The starting design was a 122-residue nanobody that lay against its target, a HIT domain-containing protein from an Actinomycetes bacterium, using CDR2 and CDR3.

Target sequence: MLAREGEHVAKGDGFVAIRDINPQADVHLLVLPERHVDTFRDVSAFTPDESSRMLAFIADTARQAGLEDYRVIVNAGAGAGQTVFHLHWHILGWTGGDAPGMVGV

Starting nanobody: QVQLVESGGGLVQPGGSLRLSCAASGFTISDAGMGWYRQAPGKQRELVARFLSPESTSYADSVKGRFTISGDNAKNTVYLQMNSLKPEDTAVYYCNAILLWYGGEWSLQQYWGQGTQVTVSS

In silico complex, binder last:
Amino acid sequence: MLAREGEHVAKGDGFVAIRDINPQADVHLLVLPERHVDTFRDVSAFTPDESSRMLAFIADTARQAGLEDYRVIVNAGAGAGQTVFHLHWHILGWTGGDAPGMVGV
Amino acid sequence: QVQLVESGGGLVQPGGSLRLSCAASGFTISDAGMGWYRQAPGKQRELVARFLSPESTSYADSVKGRFTISGDNAKNTVYLQMNSLKPEDTAVYYCNAILLWYGGEWSLQQYWGQGTQVTVSS
């Protein structure tokens, strides 16, 4: 059985946002650098400017998705739940109520 | 086009070993999250092992210490070494790949192989 693909939601300044194929919230987006970085452990290779742009892009993506309150999660490594070998941040929003205590990303 | 081809399943006695292979084409396994899932009759498909790199793997509790996932970048193949097999390991085993890039675009992609049967029986 072949899986379905995602689609990009936003792109700019070296970053992209796409939809998760198995959403765990009412809004579930992934933000990732266009250049290949394996895990969060490798962010020390970013310049301060690159790191600042990444954080700004995450926040702007949540805002453009209409989220006022949201959760941002990064999993570093397979044991922590990382499922694809490219650094990505989960943005999770719940439009029908408060966020749950735990999510399975 | 992406393909995942599993092999190495079969019938084995309890305590025995099998090595499953998943040959990938259409992408490079080092750019993906690779994994093995299994599905026994009447049960939901469950994650058995995930491989991101030699240093980043995970296993279901039921197989820890018995199963080992590994990759060979030169052959573009992921393996599942299954030791000390038990009847409860009987299932169809599926290879899985997750990609974030395909066809010149950012696109979250998930692919499955056709599966290989593992039967552990006296």

Residues are numbered sequentially along each chain, not by an antibody scheme. In CDR2, Leu52 nestled among target Gly77, Ala78 and Gln82 through Phe85. Binder Ser53 touched target Phe85, while Ser56 and Ser58 met target Ala78. In CDR3, Leu100 and Trp106 covered a patch around target Leu32 and His86, and Leu108 and Gln110 rested on target Ile21.

All structures and outcomes were computed rather than measured, with each effect judged by comparing predicted interfaces. Each round mutated the best nanobody so far, called the reference.

Round 1 put arginine in place of Tyr102 and aspartate in place of Glu105, two CDR3 residues without steady target contacts. When these mutations were modeled, the complex was stabilized, and the variant became the reference. Arg102 grazed target Glu34, His36 and His86, while Asp105 lay against target His8, close to the like-charged Glu7. Elsewhere, binder Arg50 gained contact with target Thr83 and binder Leu108 with target Ile18, although Trp106 lost its hydrogen bond to target Glu34. A positive charge near that glutamate may have helped, but neither mutation was tested alone.

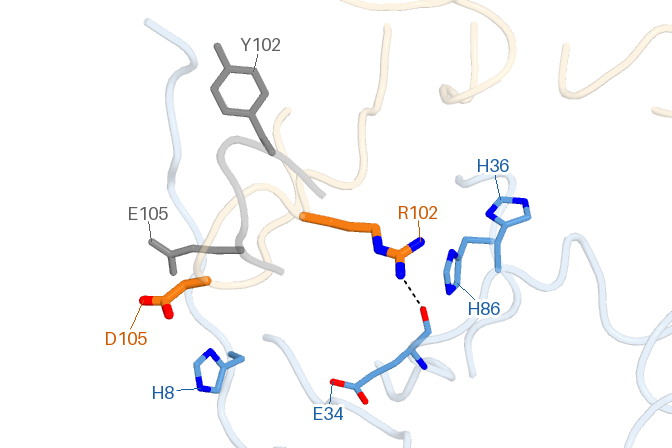
Arginine in place of Tyr102 and aspartate in place of Glu105 (old side chains gray, new orange), with target His8, Glu34, His36 and His86 (blue). In every panel, a dashed line is a polar contact in that particular model; the text goes by what most predictions agree on, which may be fewer bonds.

Round 2 introduced isoleucine in place of Ser53, which touched target Phe85, and glutamine in place of Ser107, which touched target Gly6. The binder bearing them was predicted to fall far short of the reference. It could not be placed reliably, so no new contacts were available to explain the loss.

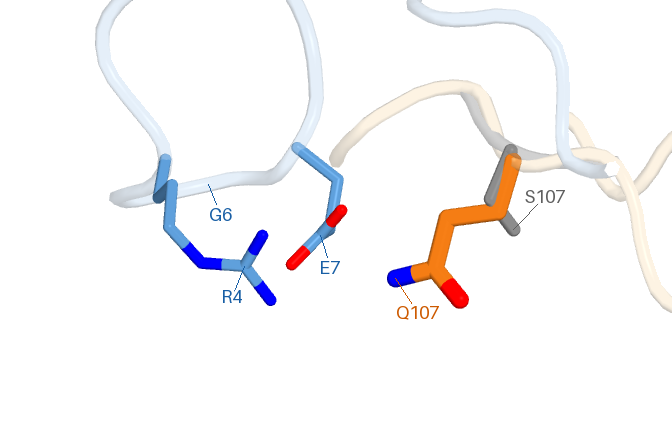
Glutamine in place of Ser107, with target Arg4, Gly6 and Glu7.

Round 3 combined arginine in place of Ser56, methionine in place of Leu100 and isoleucine in place of Asp105. On the target, the serine had hydrogen-bonded to the Ala78 backbone, the leucine had covered Leu32 and His86, and the aspartate had met His8. With these mutations, predicted affinity fell sharply. No dependable binding orientation emerged, perhaps because three contact points were disturbed at once.

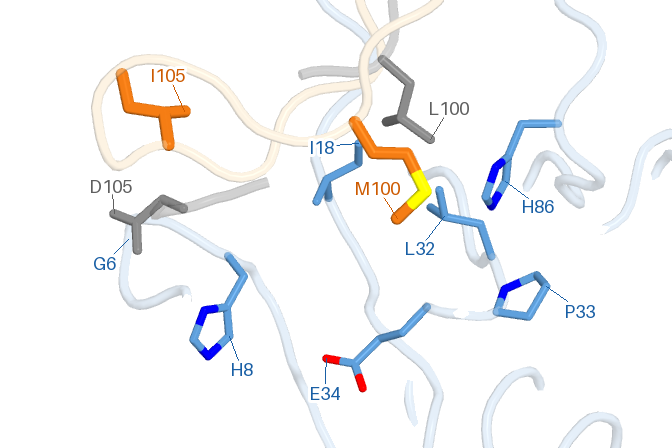
Methionine in place of Leu100 and isoleucine in place of Asp105, with target residues including His8, Leu32 and His86.

Round 4 tested tyrosine in place of Trp106 and methionine in place of Tyr111. The tryptophan had lain against target Val16, Glu34 and His86 and shared a backbone hydrogen bond with target His8; Tyr111 had no steady partner. The variant behaved in the model as a severely compromised binder, with an uncertain position. The smaller ring may have covered the tryptophan's patch poorly, though its effect was not isolated.

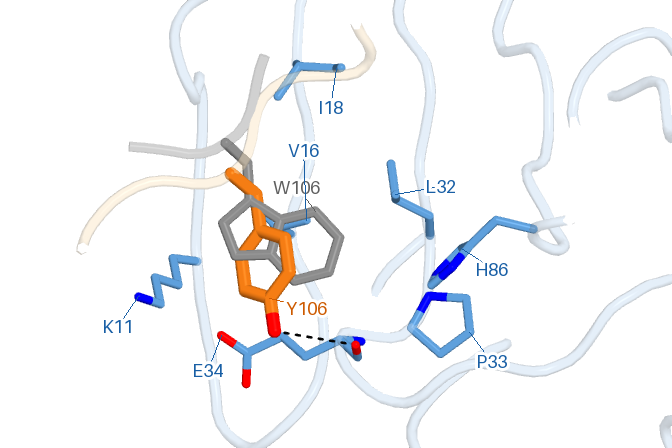
Tyrosine in place of Trp106, with target residues including Val16, Glu34 and His86.

Round 5 placed glutamate in place of CDR1 Gly33, serine in place of Arg102 and leucine in place of Tyr111. The glycine had brushed target Thr83 and the arginine target Glu34, His36 and His86, while the tyrosine made no lasting contact. The prediction flagged a possible large affinity loss and gave no trustworthy arrangement. Glutamate may have crowded a space suited to glycine.

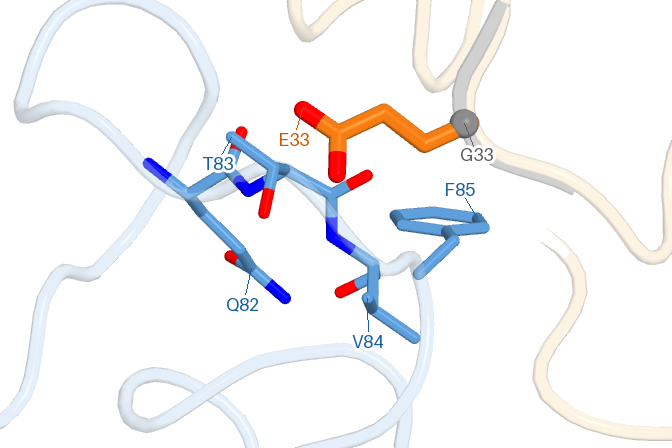
Glutamate in place of Gly33, overlaid on the reference pose, with target Gln82, Thr83, Val84 and Phe85.

Round 6 used leucine in place of Gly104 and tryptophan in place of Tyr111, neither of which had consistently touched the target. When the pair was modeled, the complex was strongly destabilized and its geometry became unreliable. Contacts did not explain this; an altered CDR3 shape was one possibility.

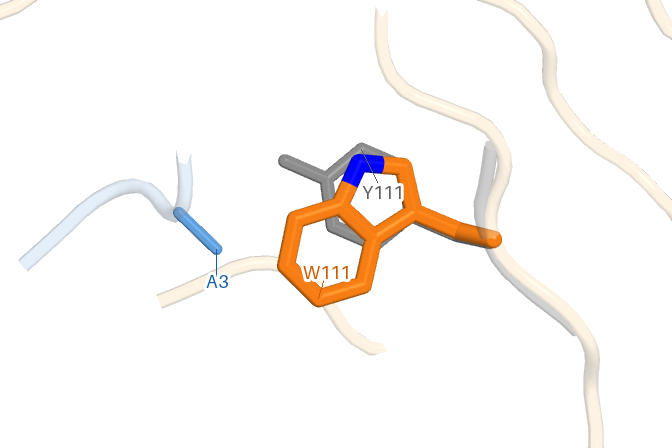
Tryptophan in place of Tyr111, overlaid on the reference pose, with target Ala3.

Round 7 brought tyrosine in place of Arg50, isoleucine in place of Thr57 and methionine in place of Gln110. On the target, the arginine had contacted Ala78 and Thr83, the threonine had skimmed Ala78 and Gly79, and the glutamine had rested on Ile21. This binder underperformed the reference in the prediction. It sat differently, with Tyr50 on target His36, Met110 on target Val84 and Phe85, and Ile57 without a steady partner. The replaced residues may together have helped set the earlier orientation.

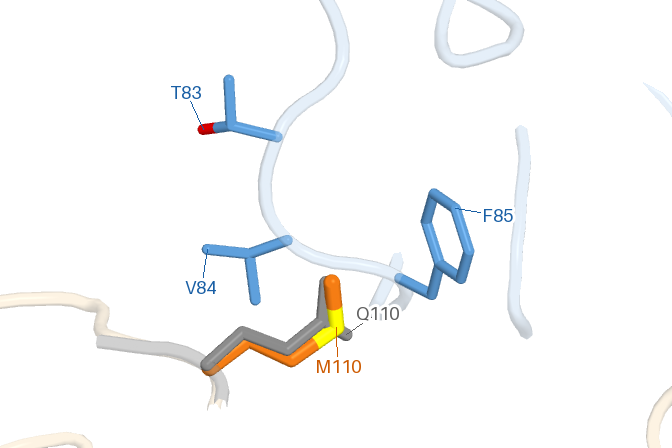
Methionine in place of Gln110, with the reference overlaid on the new pose beside target Thr83, Val84 and Phe85.

Round 8 put leucine in place of Ile98, which lay on target Val84, and tyrosine back in place of Arg102, which grazed target Glu34, His36 and His86. Once both were in the binder, expected affinity dropped steeply, and no clear placement remained. Because the starting design had formed an interface with tyrosine there, the different branching of leucine may have contributed.

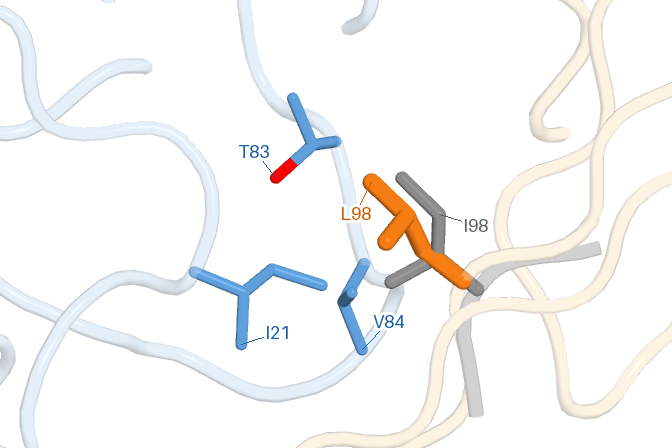
Leucine in place of Ile98, with target Ile21, Thr83 and Val84.

Round 9 tried arginine in place of Gly103, which brushed target Arg4, and aspartate in place of Leu108, which sat against target Ile18, Ile21 and Leu30. The variant behaved as a much weaker binder in the computation and had no well-defined pose. Burying a carboxylate among hydrophobic side chains is costly, making Asp108 a plausible but unproven cause.

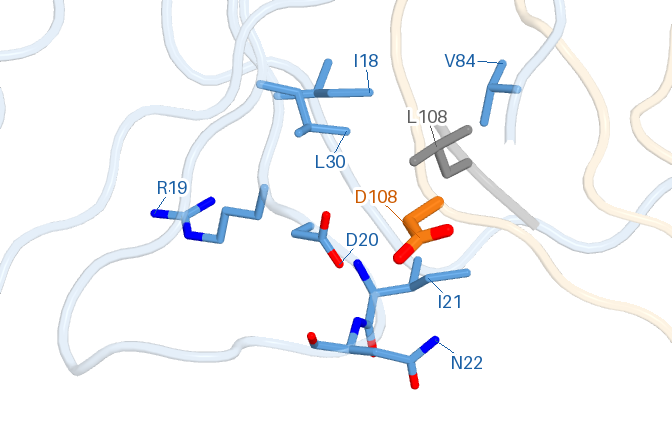
Aspartate in place of Leu108, overlaid on the reference pose, with target residues including Ile18, Ile21 and Leu30.

Round 10 paired arginine in place of Gly33, beside target Thr83, with leucine in place of Ser56, hydrogen-bonded to target Ala78. A possible large loss of affinity was flagged, and the model could not settle on an orientation. Crowding at binder position 33 would fit both this result and round 5, although leucine also removed a hydrogen-bonding group.

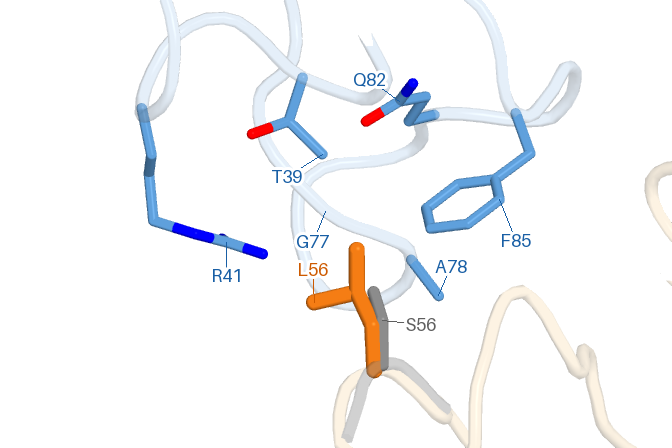
Leucine in place of Ser56, overlaid on the reference pose, with target residues including Gly77, Ala78 and Phe85.

Round 11 introduced alanine in place of Ser56 and valine in place of Ile98, shortening the residues that met target Ala78 and Val84. When these were modeled, the complex was essentially unaffected in stability, and the reference was retained. Ala56 touched target Phe85, and Val98 only just reached target Thr83 and Val84. The serine's hydrogen bond thus appeared dispensable in this setting.

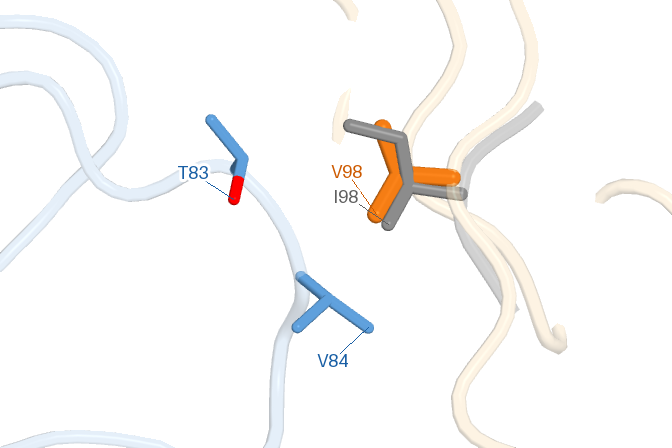
Valine in place of Ile98, with target Thr83 and Val84.

Round 12 combined lysine in place of Ser58, asparagine in place of Gly103 and lysine in place of Gln109. The serine had hydrogen-bonded to the target's Ala78 backbone, and the other two had touched target Arg4, the glycine only faintly. The binder was predicted to perform like the reference and was not kept. Lys58 lay along target Ala78 and Gly79, Lys109 grazed target Ile21, and Asn103 had no steady contact. New packing may have offset the lost interactions.

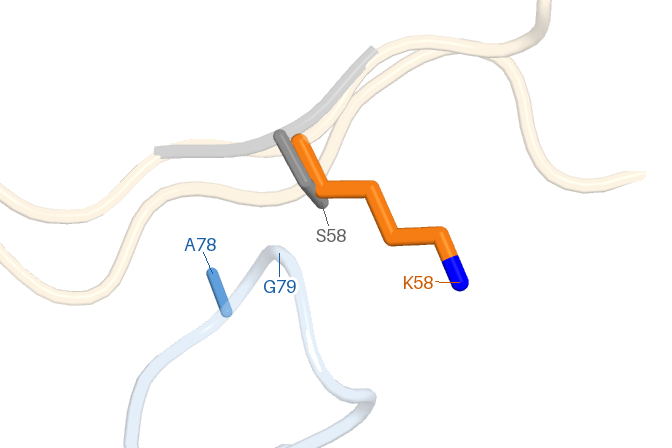
Lysine in place of Ser58, with target Ala78 and Gly79.

Round 13 tested tyrosine in place of CDR1 Ala32 and phenylalanine in place of Tyr111, both positions without persistent target contacts. Putting them into the binder greatly lowered predicted affinity and left its placement unresolved. The contacts offered no explanation.

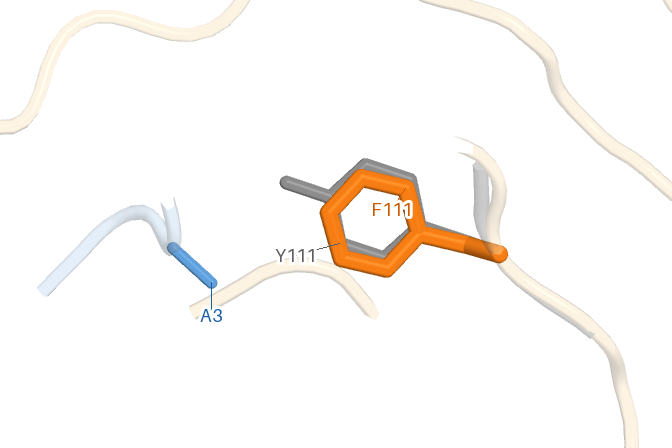
Phenylalanine in place of Tyr111, overlaid on the reference pose, with target Ala3.

Round 14 used arginine in place of Ser107 and serine in place of Gln109, which had touched target Gly6 and Arg4, respectively. The variant behaved as an improved binder in the model and became the reference. Arg107 lay against target Glu5, and Ser109 brushed target Ile21. Arginine probably suited the acidic residues of this N-terminal stretch, though the two mutations were not separated.

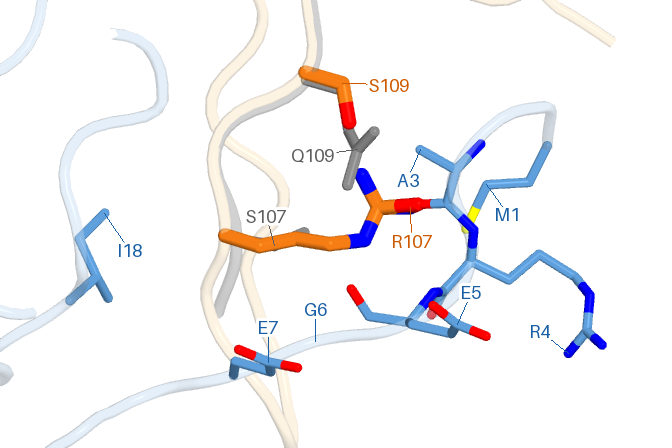
Arginine in place of Ser107 and serine in place of Gln109, with target residues including Arg4, Glu5, Gly6 and Glu7.

Round 15 brought aspartate in place of Glu55, asparagine in place of Ser56 and asparagine in place of Gly104. The glutamate had no steady partner, the serine bonded to target Ala78, and the glycine skimmed target His8 and Lys11. The prediction flagged a possible affinity gain, and all three mutations were carried forward. Asn56 kept the hydrogen bond and added contact with target Gly77, Asn104 grazed target Lys11, and Asp55 remained unengaged. Binder Arg107 also gained contact with target Glu7. The longer reach of Asn56 may have helped, but the gain belonged to the set.

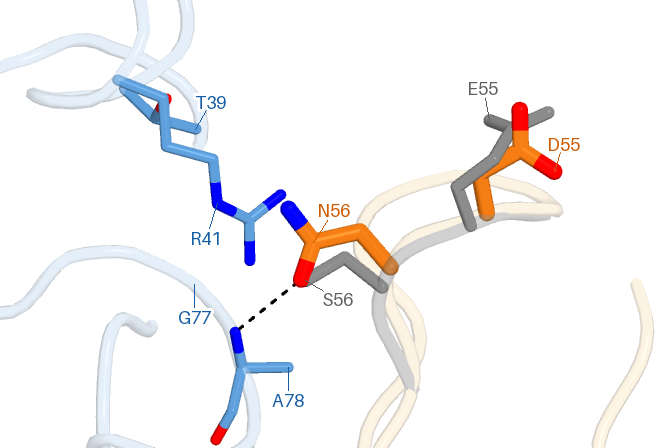
Asparagine in place of Ser56 and aspartate in place of Glu55, with target Thr39, Arg41, Gly77 and Ala78.

Round 16 put serine in place of Leu52, which sat among target Ala78, Gln82, Thr83 and Phe85, and valine in place of Gln110, which rested on target Ile21. The modeled complex was strongly destabilized. Val110 kept that contact and formed backbone hydrogen bonds with target Ala3 and Arg4, but Ser52 retained only target Phe85, and binder Ser53 and Asn56 lost their contacts. Removing leucine's bulk probably loosened CDR2.

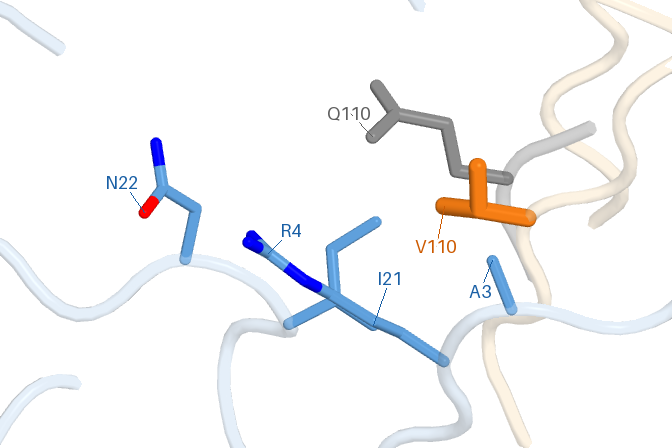
Valine in place of Gln110, with target Ala3, Arg4, Ile21 and Asn22.

The best design overall came from round 15 and was predicted to bind far better than the start, through a confidently modeled interface. It carried Asp55, Asn56, Arg102, Asn104, Asp105, Arg107 and Ser109.

Final nanobody: QVQLVESGGGLVQPGGSLRLSCAASGFTISDAGMGWYRQAPGKQRELVARFLSPDNTSYADSVKGRFTISGDNAKNTVYLQMNSLKPEDTAVYYCNAILLWRGNDWRLSQYWGQGTQVTVSS

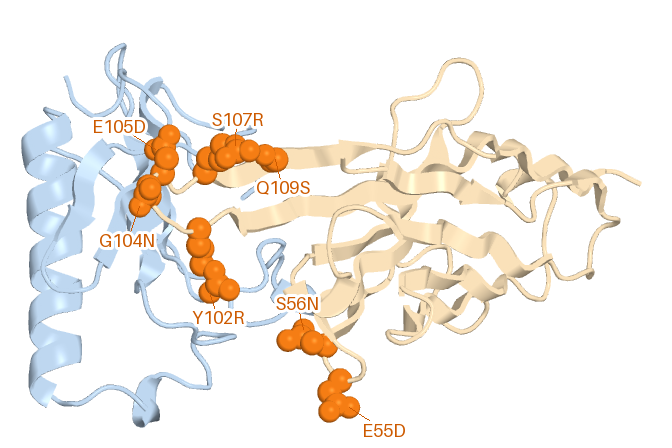
The final complex, with the target pale blue, the binder pale orange and side chains differing from the start as orange spheres.

The predictions favored hydrophobic anchors with a polar rim. In CDR2, this meant Leu52 against the target surface from Ala78 to Phe85, supported by Arg50 and Ser53. Binder Asn56 and Ser58 hydrogen-bonded to the target's Ala78 backbone, although both positions tolerated some change. In CDR3, it meant aliphatic Leu100 and a large aromatic Trp106 around target His86, with Leu108 on target Ile18 and Ile21 and binder Gln110 alongside. Arginines at binder positions 102 and 107, near target glutamates, accompanied predicted gains.

The predictions disfavored variants that shrank binder Leu52 or Trp106, put a negative charge at 108, enlarged Ala32 or Gly33, or replaced Tyr111 despite its lack of steady contact. Because every round changed several residues, these preferences were inferred from combinations.